# Design review: a nanobody against a Burkholderiales DUF2158 domain-containing protein

Target sequence, possibly one domain of the protein: MSQSARITGPVVYREGDGPNITIPEGPIEFQESEFDVTLSWSEGDTRGVTAIPLSDFHRYLAARAIQVEGQPS

Starting nanobody, numbered sequentially along the chain: QVQLQESGGGLVQAGGSLRLSCAVSGSTSPPLSVGWYRQAPGKQREFVASIDSDGGTNYRDSVKGRFTISRDNAKNTVYLQMNSLKPEDTAVYYCNALWLMPSSSTLVDSYWGQGTQVTVSS

Backbone model:
């Protein structure tokens, strides 16, 4: 079951050997799996989707770049 | 239970320095992250700096090179050293601490202090 959060600071991911891509600030959904967190967000008519390690998700929480729904900024 | 107590605010002339302290009490485990936010009258609260449990730090661009966040684990206290202060830095400064919730790998508990006023005169 997915949960809501917000991007409030720099969060990046890579697809393959490509450049780092910054997830836009604003609302996202996330869903925890055993070792990863899948993030999804809207960009106009499309959706971005990526999976990051749980340890990276914790690092973004600590940095205040990701804020889970209802959390102060 | 958890309490955050800010101190060190005051009135200082532009170019001066202040050191803010955030003492954390009422918890048996270290926080995931401690951060500083500020709010000037009529503006939204904004992020200033944070320090995580591994010592990683993050800063708002406008304070980089002037402000330094640090931690003293023995005193359970986080500091914000503010140098080269500008009138634009005038605000109430708030400490915020995050913990991972028990039995969760993605949810956090968040706690705020009461704030300390910093006023920078020109």
């Amino acid at each position: 079951m997915s949960q809501s959060a917000r991007i409030t600071g720099p969060v990046v991911y890579r697809e393959g050997d490509g450049p780092n891509i910054t997830i836009p600030e604003g609302p996202i959904e996330f869903q925890e799996s055993e070792f990863d967190v899948t993030l999804s967000w809207s960009e106009g008519d499309t959706r971005g989707v990526t999976a990051i390690p749980l340890s990276d998700f914790h690092r973004y929480l600590a940095a205040r770049a990701i804020q889970v729904e209802g959390q102060p900024s | 239970q958890v309490q955050l107590q800010e101190s060190g605010g005051g009135l200082v002339q532009a170019g001066g320095s202040l050191r803010l302290s955030c003492a954390v009490s009422g918890s048996t485990s270290p926080p995931l992250s401690v951060g500083w936010y500020r709010q000037a009258p009529g503006k939204q609260r904004e992020f200033v700096a944070s320090i995580d449990s591994d010592g990683g730090t993050n800063y708002r661009d406008s304070v980089k090179g002037r402000f330094t966040i640090s931690r003293d684990n023995a005193k359970n206290t986080v500091y914000l050293q503010m140098n080269s202060l500008k009138p634009e830095d005038t605000a109430v400064y708030y400490c915020n601490a995050l913990w991972l919730m028990p039995s969760s790998s993605t949810l956090v508990d968040s706690y705020w202090g009461q704030g300390t006023q910093v006023t920078v005169s020109s």

Every structure and outcome here reflects a model prediction, not an experimental result.

## The surface around target A62 and R64

The first candidate carried L32W in CDR1, where the leucine rested against target A62. In this binder, the mutation was predicted to reduce binding sharply. No reliable pose emerged, perhaps because tryptophan was too bulky to sit beside the target's helix. The starting design remained the parent, the best design so far.

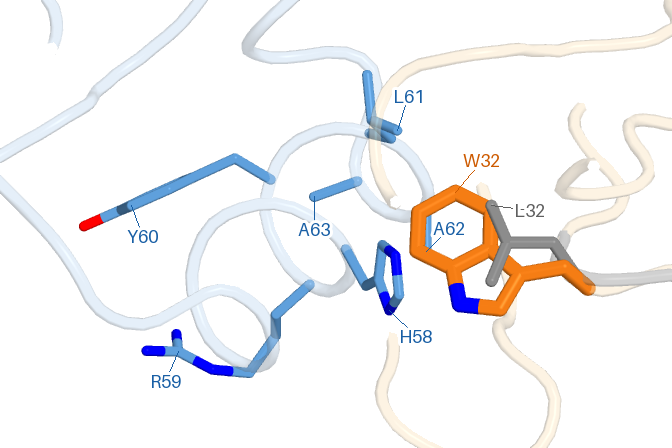
L32W overlaid on the parent's pose near target H58, L61 and A62, with the old side chain gray, the new one orange and target residues blue. In every panel, a dashed line is a polar contact in that particular model; some don't hold up in repeat predictions, and the text doesn't count them.

L98R/V108A changed two CDR3 residues that lay against target R64 and Q71, respectively. The result was modelled as a far looser binder than the parent and could not be placed with confidence. Repulsion between two arginines was a plausible cause, though the valine's removal could also have mattered.

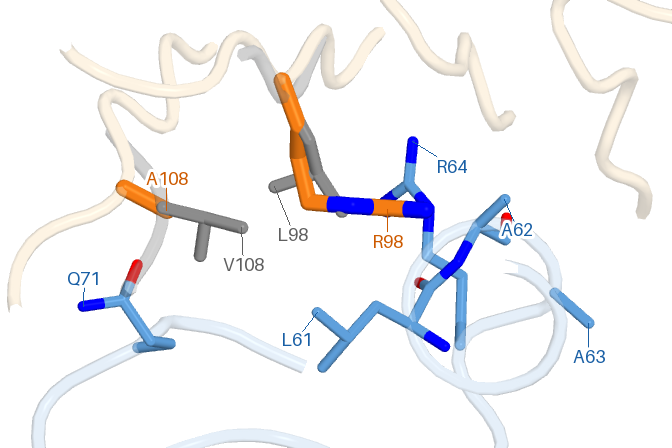
L98R/V108A overlaid on the parent's pose near target R64 and Q71.

S50E/L107D/S110A replaced a CDR2 serine that grazed target A62, A63 and R64, a CDR3 leucine that grazed target Q3 and V68, and a CDR3 serine against target P72. The predicted complex was much looser than the parent's, with no dependable pose. Either new acid may have lost contact with water without finding a partner.

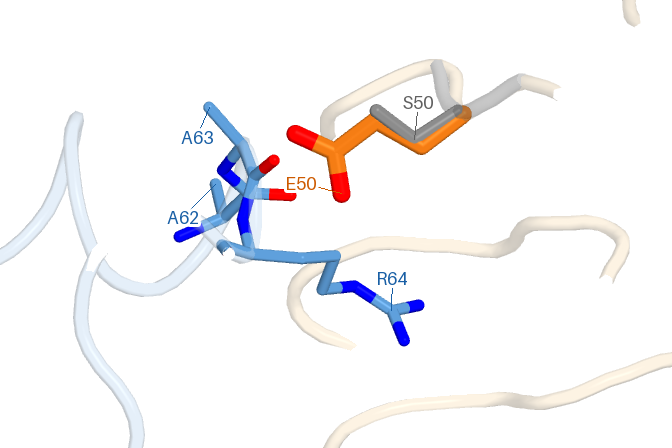
S50E overlaid on the parent's pose near target A62, A63 and R64.

## Target R59 and the strands beside CDR3

G56F/T106V altered a CDR2 glycine with no lasting target contact and a CDR3 threonine seated on target F30, E32 and F57. Placed in the parent, the pair shifted predicted binding favorably and was carried forward.

Binder V106 kept the threonine's contacts, F56 lay against target R59, and binder D54 gained a salt bridge to that arginine. The binder lost Y37's hydrogen bond to target R64, V108's contact with target Q71 and W112's with target P72. Valine swaps a hydroxyl for a methyl, which probably suited the two target phenylalanines, while an aromatic ring can stack on arginine. Either mutation could have supplied the gain.

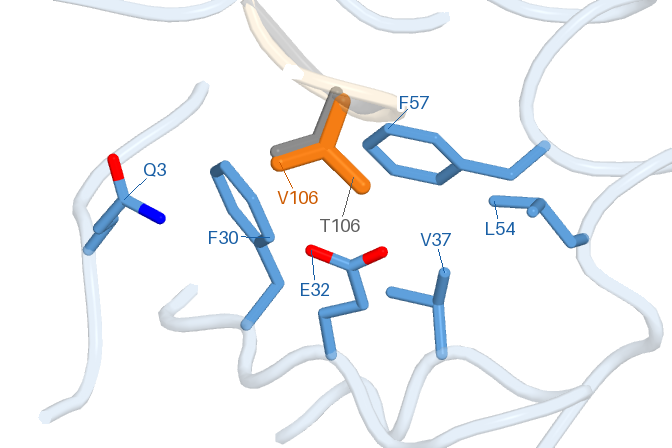
T106V among target F30, E32, L54 and F57.

L107Y replaced the CDR3 leucine that only skimmed target Q3 and V68. Applied to this binder, it was predicted to be beneficial, and the candidate became the parent. The tyrosine hydrogen-bonded to target Q3 and lay across Q3, V68, G70, Q71 and P72. Binder M101 also reached target P72, although the new salt bridge to target R59 disappeared. The ring apparently covered surface that leucine had left open, while adding a polar tip.

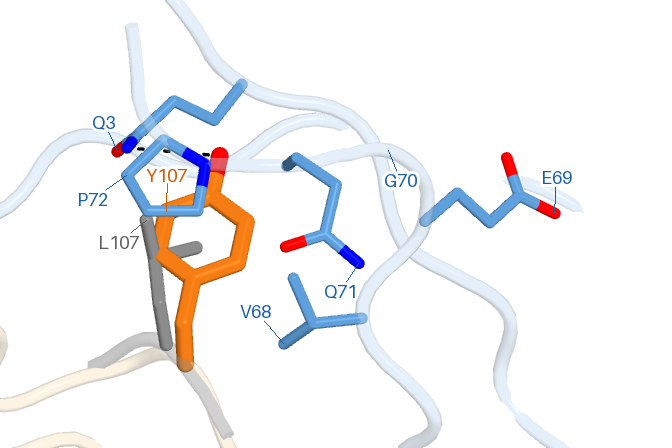
L107Y with target Q3, V68, G70, Q71 and P72.

## The end of the target helix

L32T/S50R changed the binder leucine touching target A62 and the serine at the edge of target A62, A63 and R64. The computed verdict was a large loss. Without a trustworthy pose the cause stayed uncertain, but a long, positive side chain may have crowded the helix or repelled target R64.

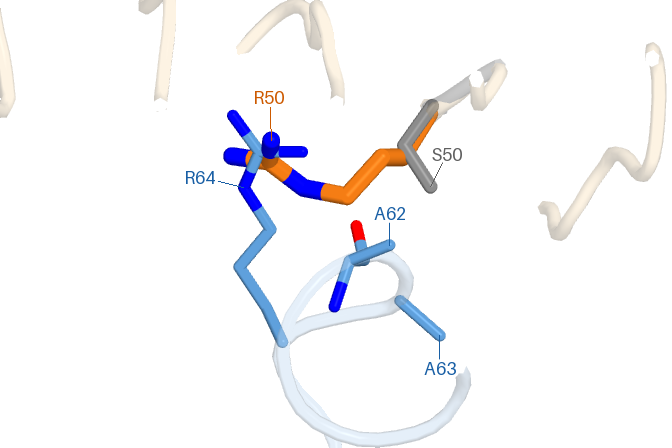
S50R overlaid on the parent's pose near target A62, A63 and R64.

S33G removed a CDR1 side chain that sat against target A62 and hydrogen-bonded to its backbone and to target R64. In this binder, it reduced predicted binding. Glycine scarcely reached either residue. Binder L32 and Y37 picked up contacts, while M101 and Y107 each shed some. The serine's hydrogen bonds were probably worth more than the rearrangement returned.

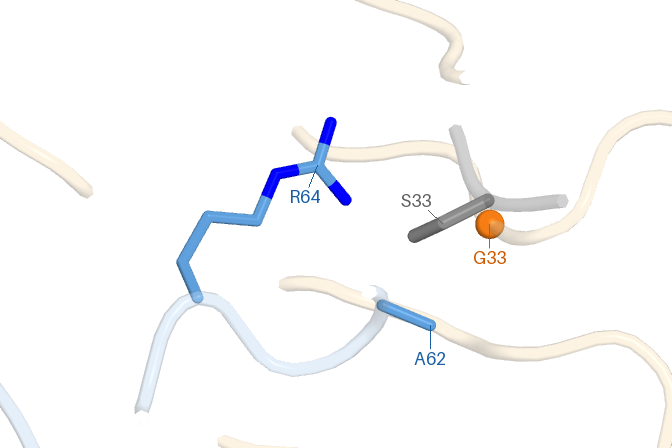
S33G beside target A62 and R64.

L98M exchanged the CDR3 leucine resting on target R64 for another hydrophobic residue. The candidate was predicted to bind far more loosely than the parent, and no convincing pose was found. Hydrophobicity alone seemed insufficient here, and the flexible methionine may have lacked the fit of branched leucine.

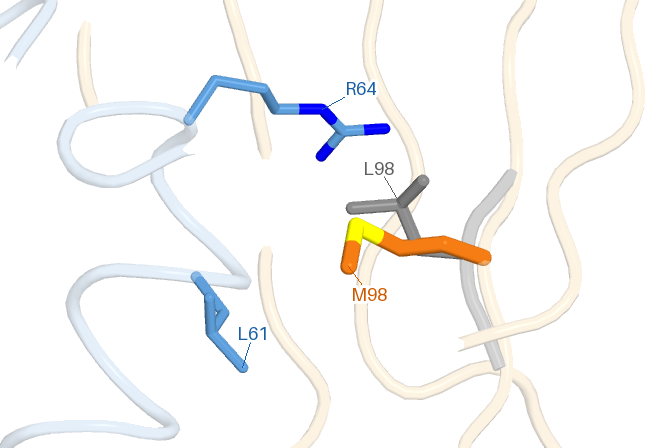
L98M overlaid on the parent's pose near target L61 and R64.

## CDR3 along target E32, L54 and L61

S29T/N58A/S105N changed three binder residues. S29 had no stable target contact, N58 by now only brushed target A63, and S105 touched target L54 while hydrogen-bonding to target E32 and, through its own backbone, to target H58. The modelled complex was tighter than the parent's, and all three mutations were kept.

Binder T29 stayed clear of the target, A58 settled against target A63, and N105 retained the serine's contacts except the bond to target E32. Binder D52 and D54 formed salt bridges with target R59, and binder S50 hydrogen-bonded to the backbone of target A62 as binder L32 lost its contact there. The smaller alanine may have let CDR2 sit closer, but no mutation was tested alone.

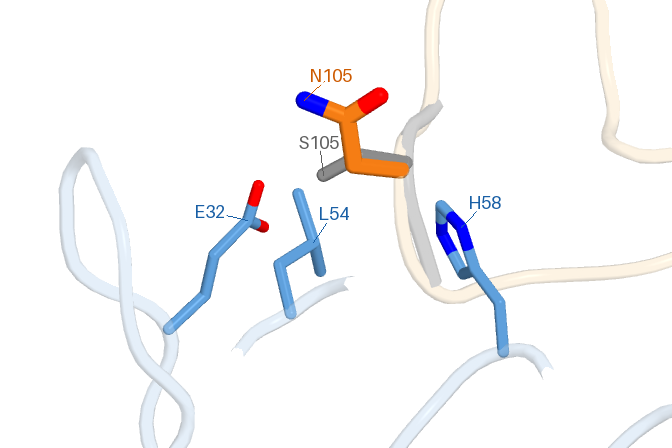
S105N with target E32, L54 and H58.

F56H/N105R/V106I replaced the binder's ring on target R59, its asparagine at target L54 and H58, and its valine on target F30, E32 and F57. In the parent, these mutations shifted predicted binding very unfavorably.

Binder R105 gained a salt bridge to target E32 and hydrogen bonds to the backbone of target S33 and E34, and binder I106 kept the valine's contacts. However, H56 hardly met target R59, both salt bridges to that arginine vanished, and binder S50 lost its hydrogen bond. The CDR2 losses probably outweighed the CDR3 additions.

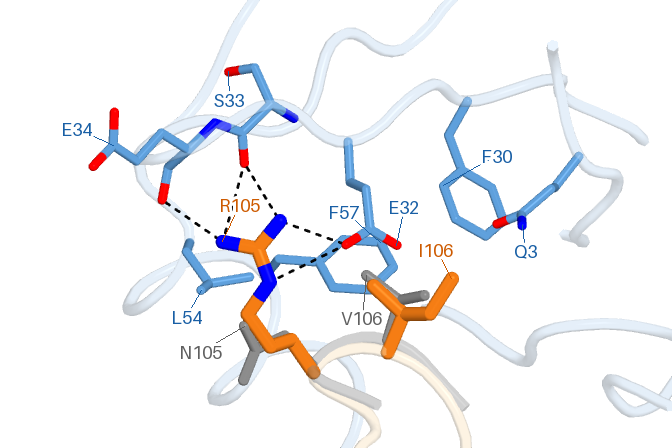
N105R/V106I among target F30, E32, S33, E34 and F57.

N105E changed only the binder asparagine at target L54 and H58. It was predicted to be strongly detrimental and gave no reliable pose. Serine and arginine at this position had both reached target E32, so repulsion between two glutamates was a reasonable explanation.

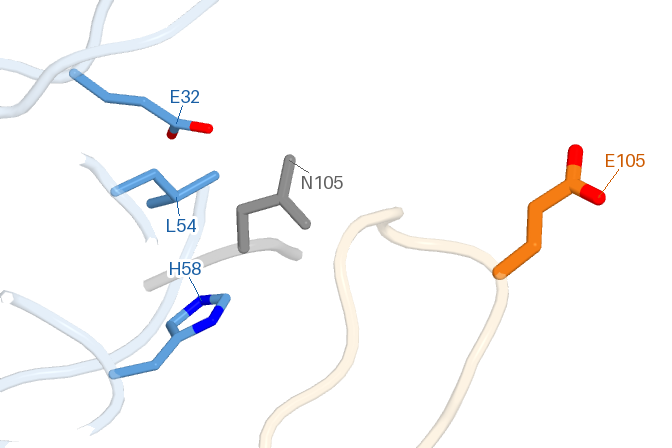
N105E overlaid on the parent's pose near target E32, L54 and H58.

V108F enlarged a CDR3 valine that made only glancing contact with target L61. The predicted verdict was a heavy loss, and the binder could not be confidently positioned. The valine's sparse contacts did not explain this, though there may have been no room for a ring.

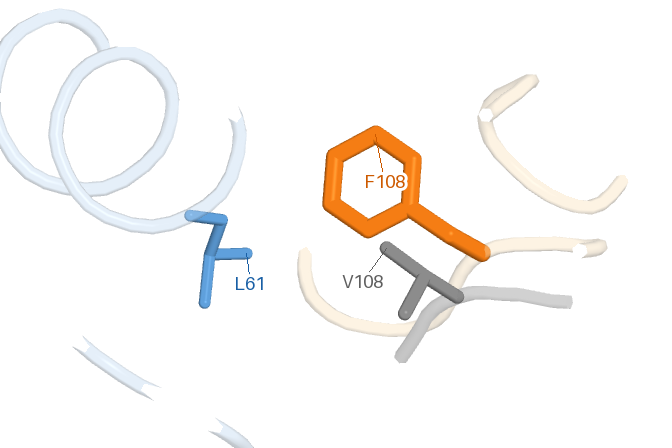
V108F beside target L61.

## CDR1 and CDR2 facing the helix

S33L/Y107L replaced the binder serine bonded to target A62 and R64 and reverted the tyrosine spanning target Q3, V68 and G70 to P72. In this binder, the pair greatly reduced predicted binding. The nanobody adopted a different pose, with L33 making no consistent contact and L107 lying against target R59. Removing two separate anchors probably undid the earlier orientation.

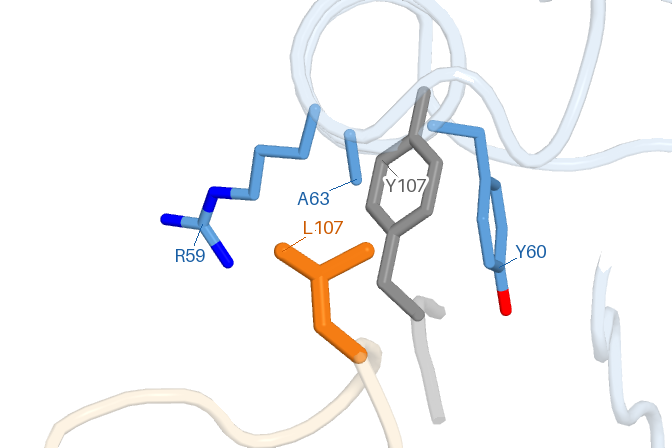
Y107L near target R59, Y60 and A63, with the parent overlaid on the candidate's pose.

S33T/G35V/F56E altered the same serine, a CDR1 glycine just within reach of target R64, and the phenylalanine on target R59. The outcome was a much looser predicted binder than the parent, with no credible pose. Branched side chains may have crowded target R64, or the loss of the ring may have been costly.

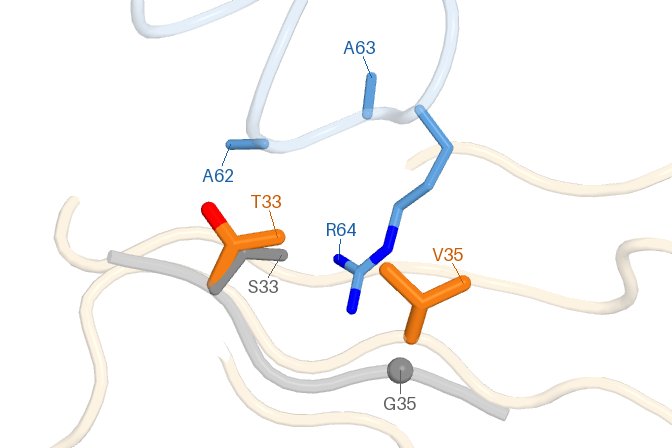
S33T/G35V overlaid on the parent's pose near target A62, A63 and R64.

G35E/S50V changed that glycine and the CDR2 serine hydrogen-bonded to the backbone of target A62. The complex was expected to be far looser than the parent's. Binder E35 formed a salt bridge with target R64, but the arginine lost its hydrogen bond to binder S33 and its packing with framework Y37 and F47. Binder V50 held no lasting contact. One new charge pair apparently could not replace the surrounding network.

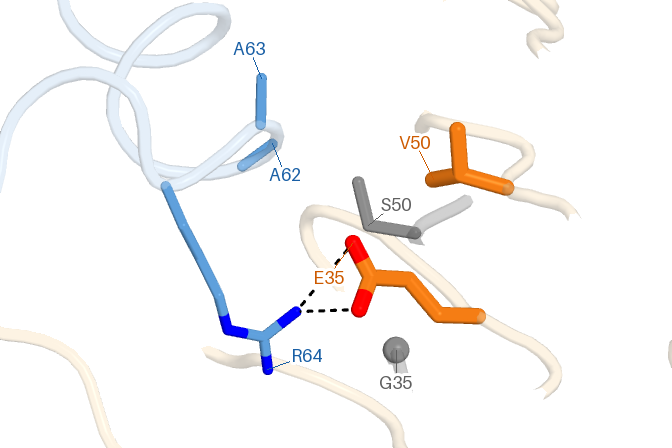
G35E/S50V with target A62, A63 and R64.

## CDR3 at the aromatic patch and target R64

V106E put an acid in place of the binder valine on target F30, E32 and F57. Placed in the parent, it shifted computed binding steeply for the worse and left no dependable pose. A carboxylate was presumably ill suited to two aromatic rings and a neighboring negative charge.

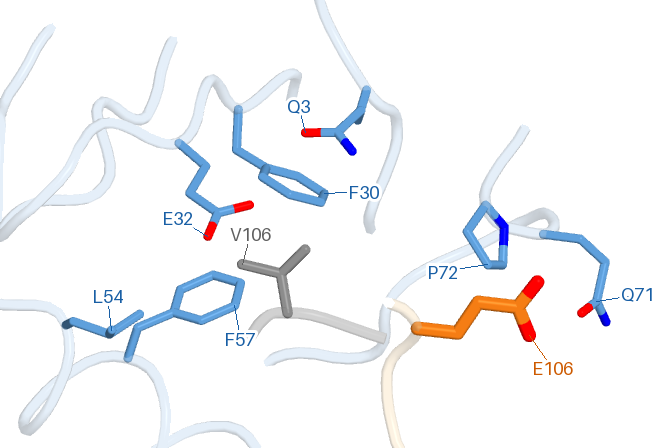
V106E overlaid on the parent's pose near target F30, E32 and F57.

L98N swapped the binder leucine against target R64 for a polar residue of similar shape. It was predicted to be highly detrimental. The asparagine only grazed target A62 and R64. Binder S33 lost its hydrogen bond to that arginine, F47 its packing there, and S50 its bond to target A62, despite new contacts from binder L32, Y37 and N105. Leucine's nonpolar surface may have helped hold the arginine in position.

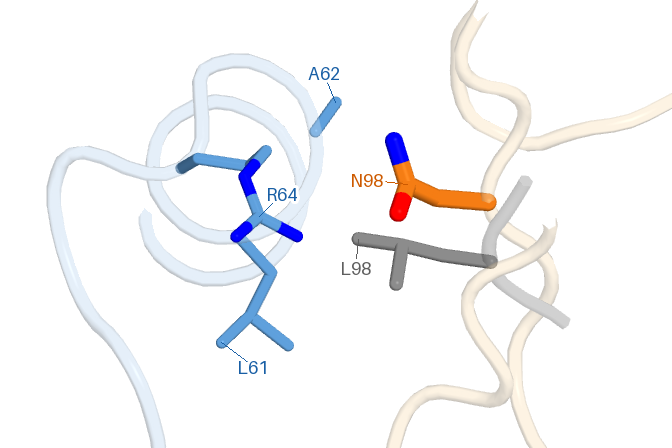
L98N with target L61, A62 and R64.

L98F replaced the same leucine on target R64 with an aromatic ring. The modelled verdict was a loss, though a smaller one than with methionine or asparagine. The ring contacted target L61, A62 and R64, and binder Y37 traded packing on that arginine for a hydrogen bond. Binder S50 lost its hydrogen bond and D52 its salt bridge, suggesting that the added bulk displaced CDR2.

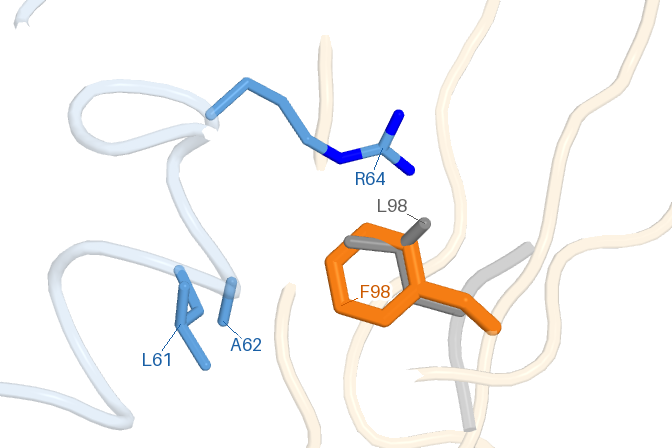
L98F with target L61, A62 and R64.

## The interface as a whole

The best design carried S29T/G56F/N58A/S105N/T106V/L107Y. It was predicted to bind far better than the starting nanobody, with moderate confidence in its interface.

Final sequence: QVQLQESGGGLVQAGGSLRLSCAVSGSTTPPLSVGWYRQAPGKQREFVASIDSDGFTAYRDSVKGRFTISRDNAKNTVYLQMNSLKPEDTAVYYCNALWLMPSSNVYVDSYWGQGTQVTVSS

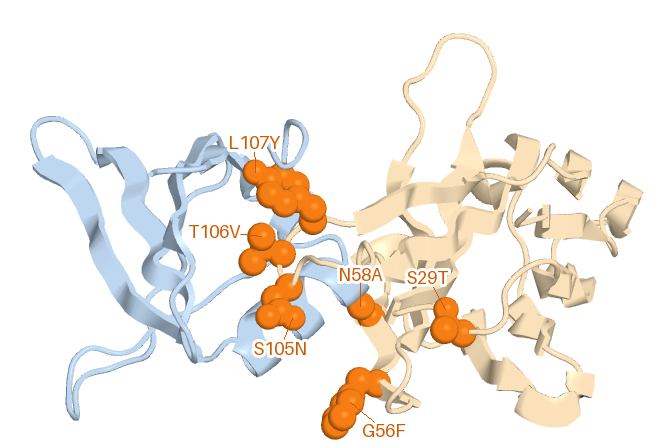
The final complex, with the target pale blue, the binder pale orange and side chains that differ from the start as orange spheres.

The predictions favored a close fit around target A62 and R64. On the binder, this meant hydrogen bonds from S33, S50 and N96, aromatic packing from Y37 and F47, leucine at 98 and probably glycine at 35. Target R59 was best met by an aromatic residue at binder position 56 alongside the acidic D52 and D54, with a small residue at binder position 58 against target A63.

In CDR3, the favored design placed a compact, nonpolar V106 on target F30 and F57, and Y107 across target Q3, V68 and the following loop. A neutral polar residue at binder position 105 met target L54, while binder L100 and M101 covered target H58 and P72, respectively.

The predictions disfavored acids at binder positions 105 and 106, large rings at 32 and 108, and every candidate that replaced S33, G35, S50 or L98, although G35 and S50 were changed only alongside other positions. They also disfavored candidates that gained a salt bridge while giving up established contacts around target R59 or R64.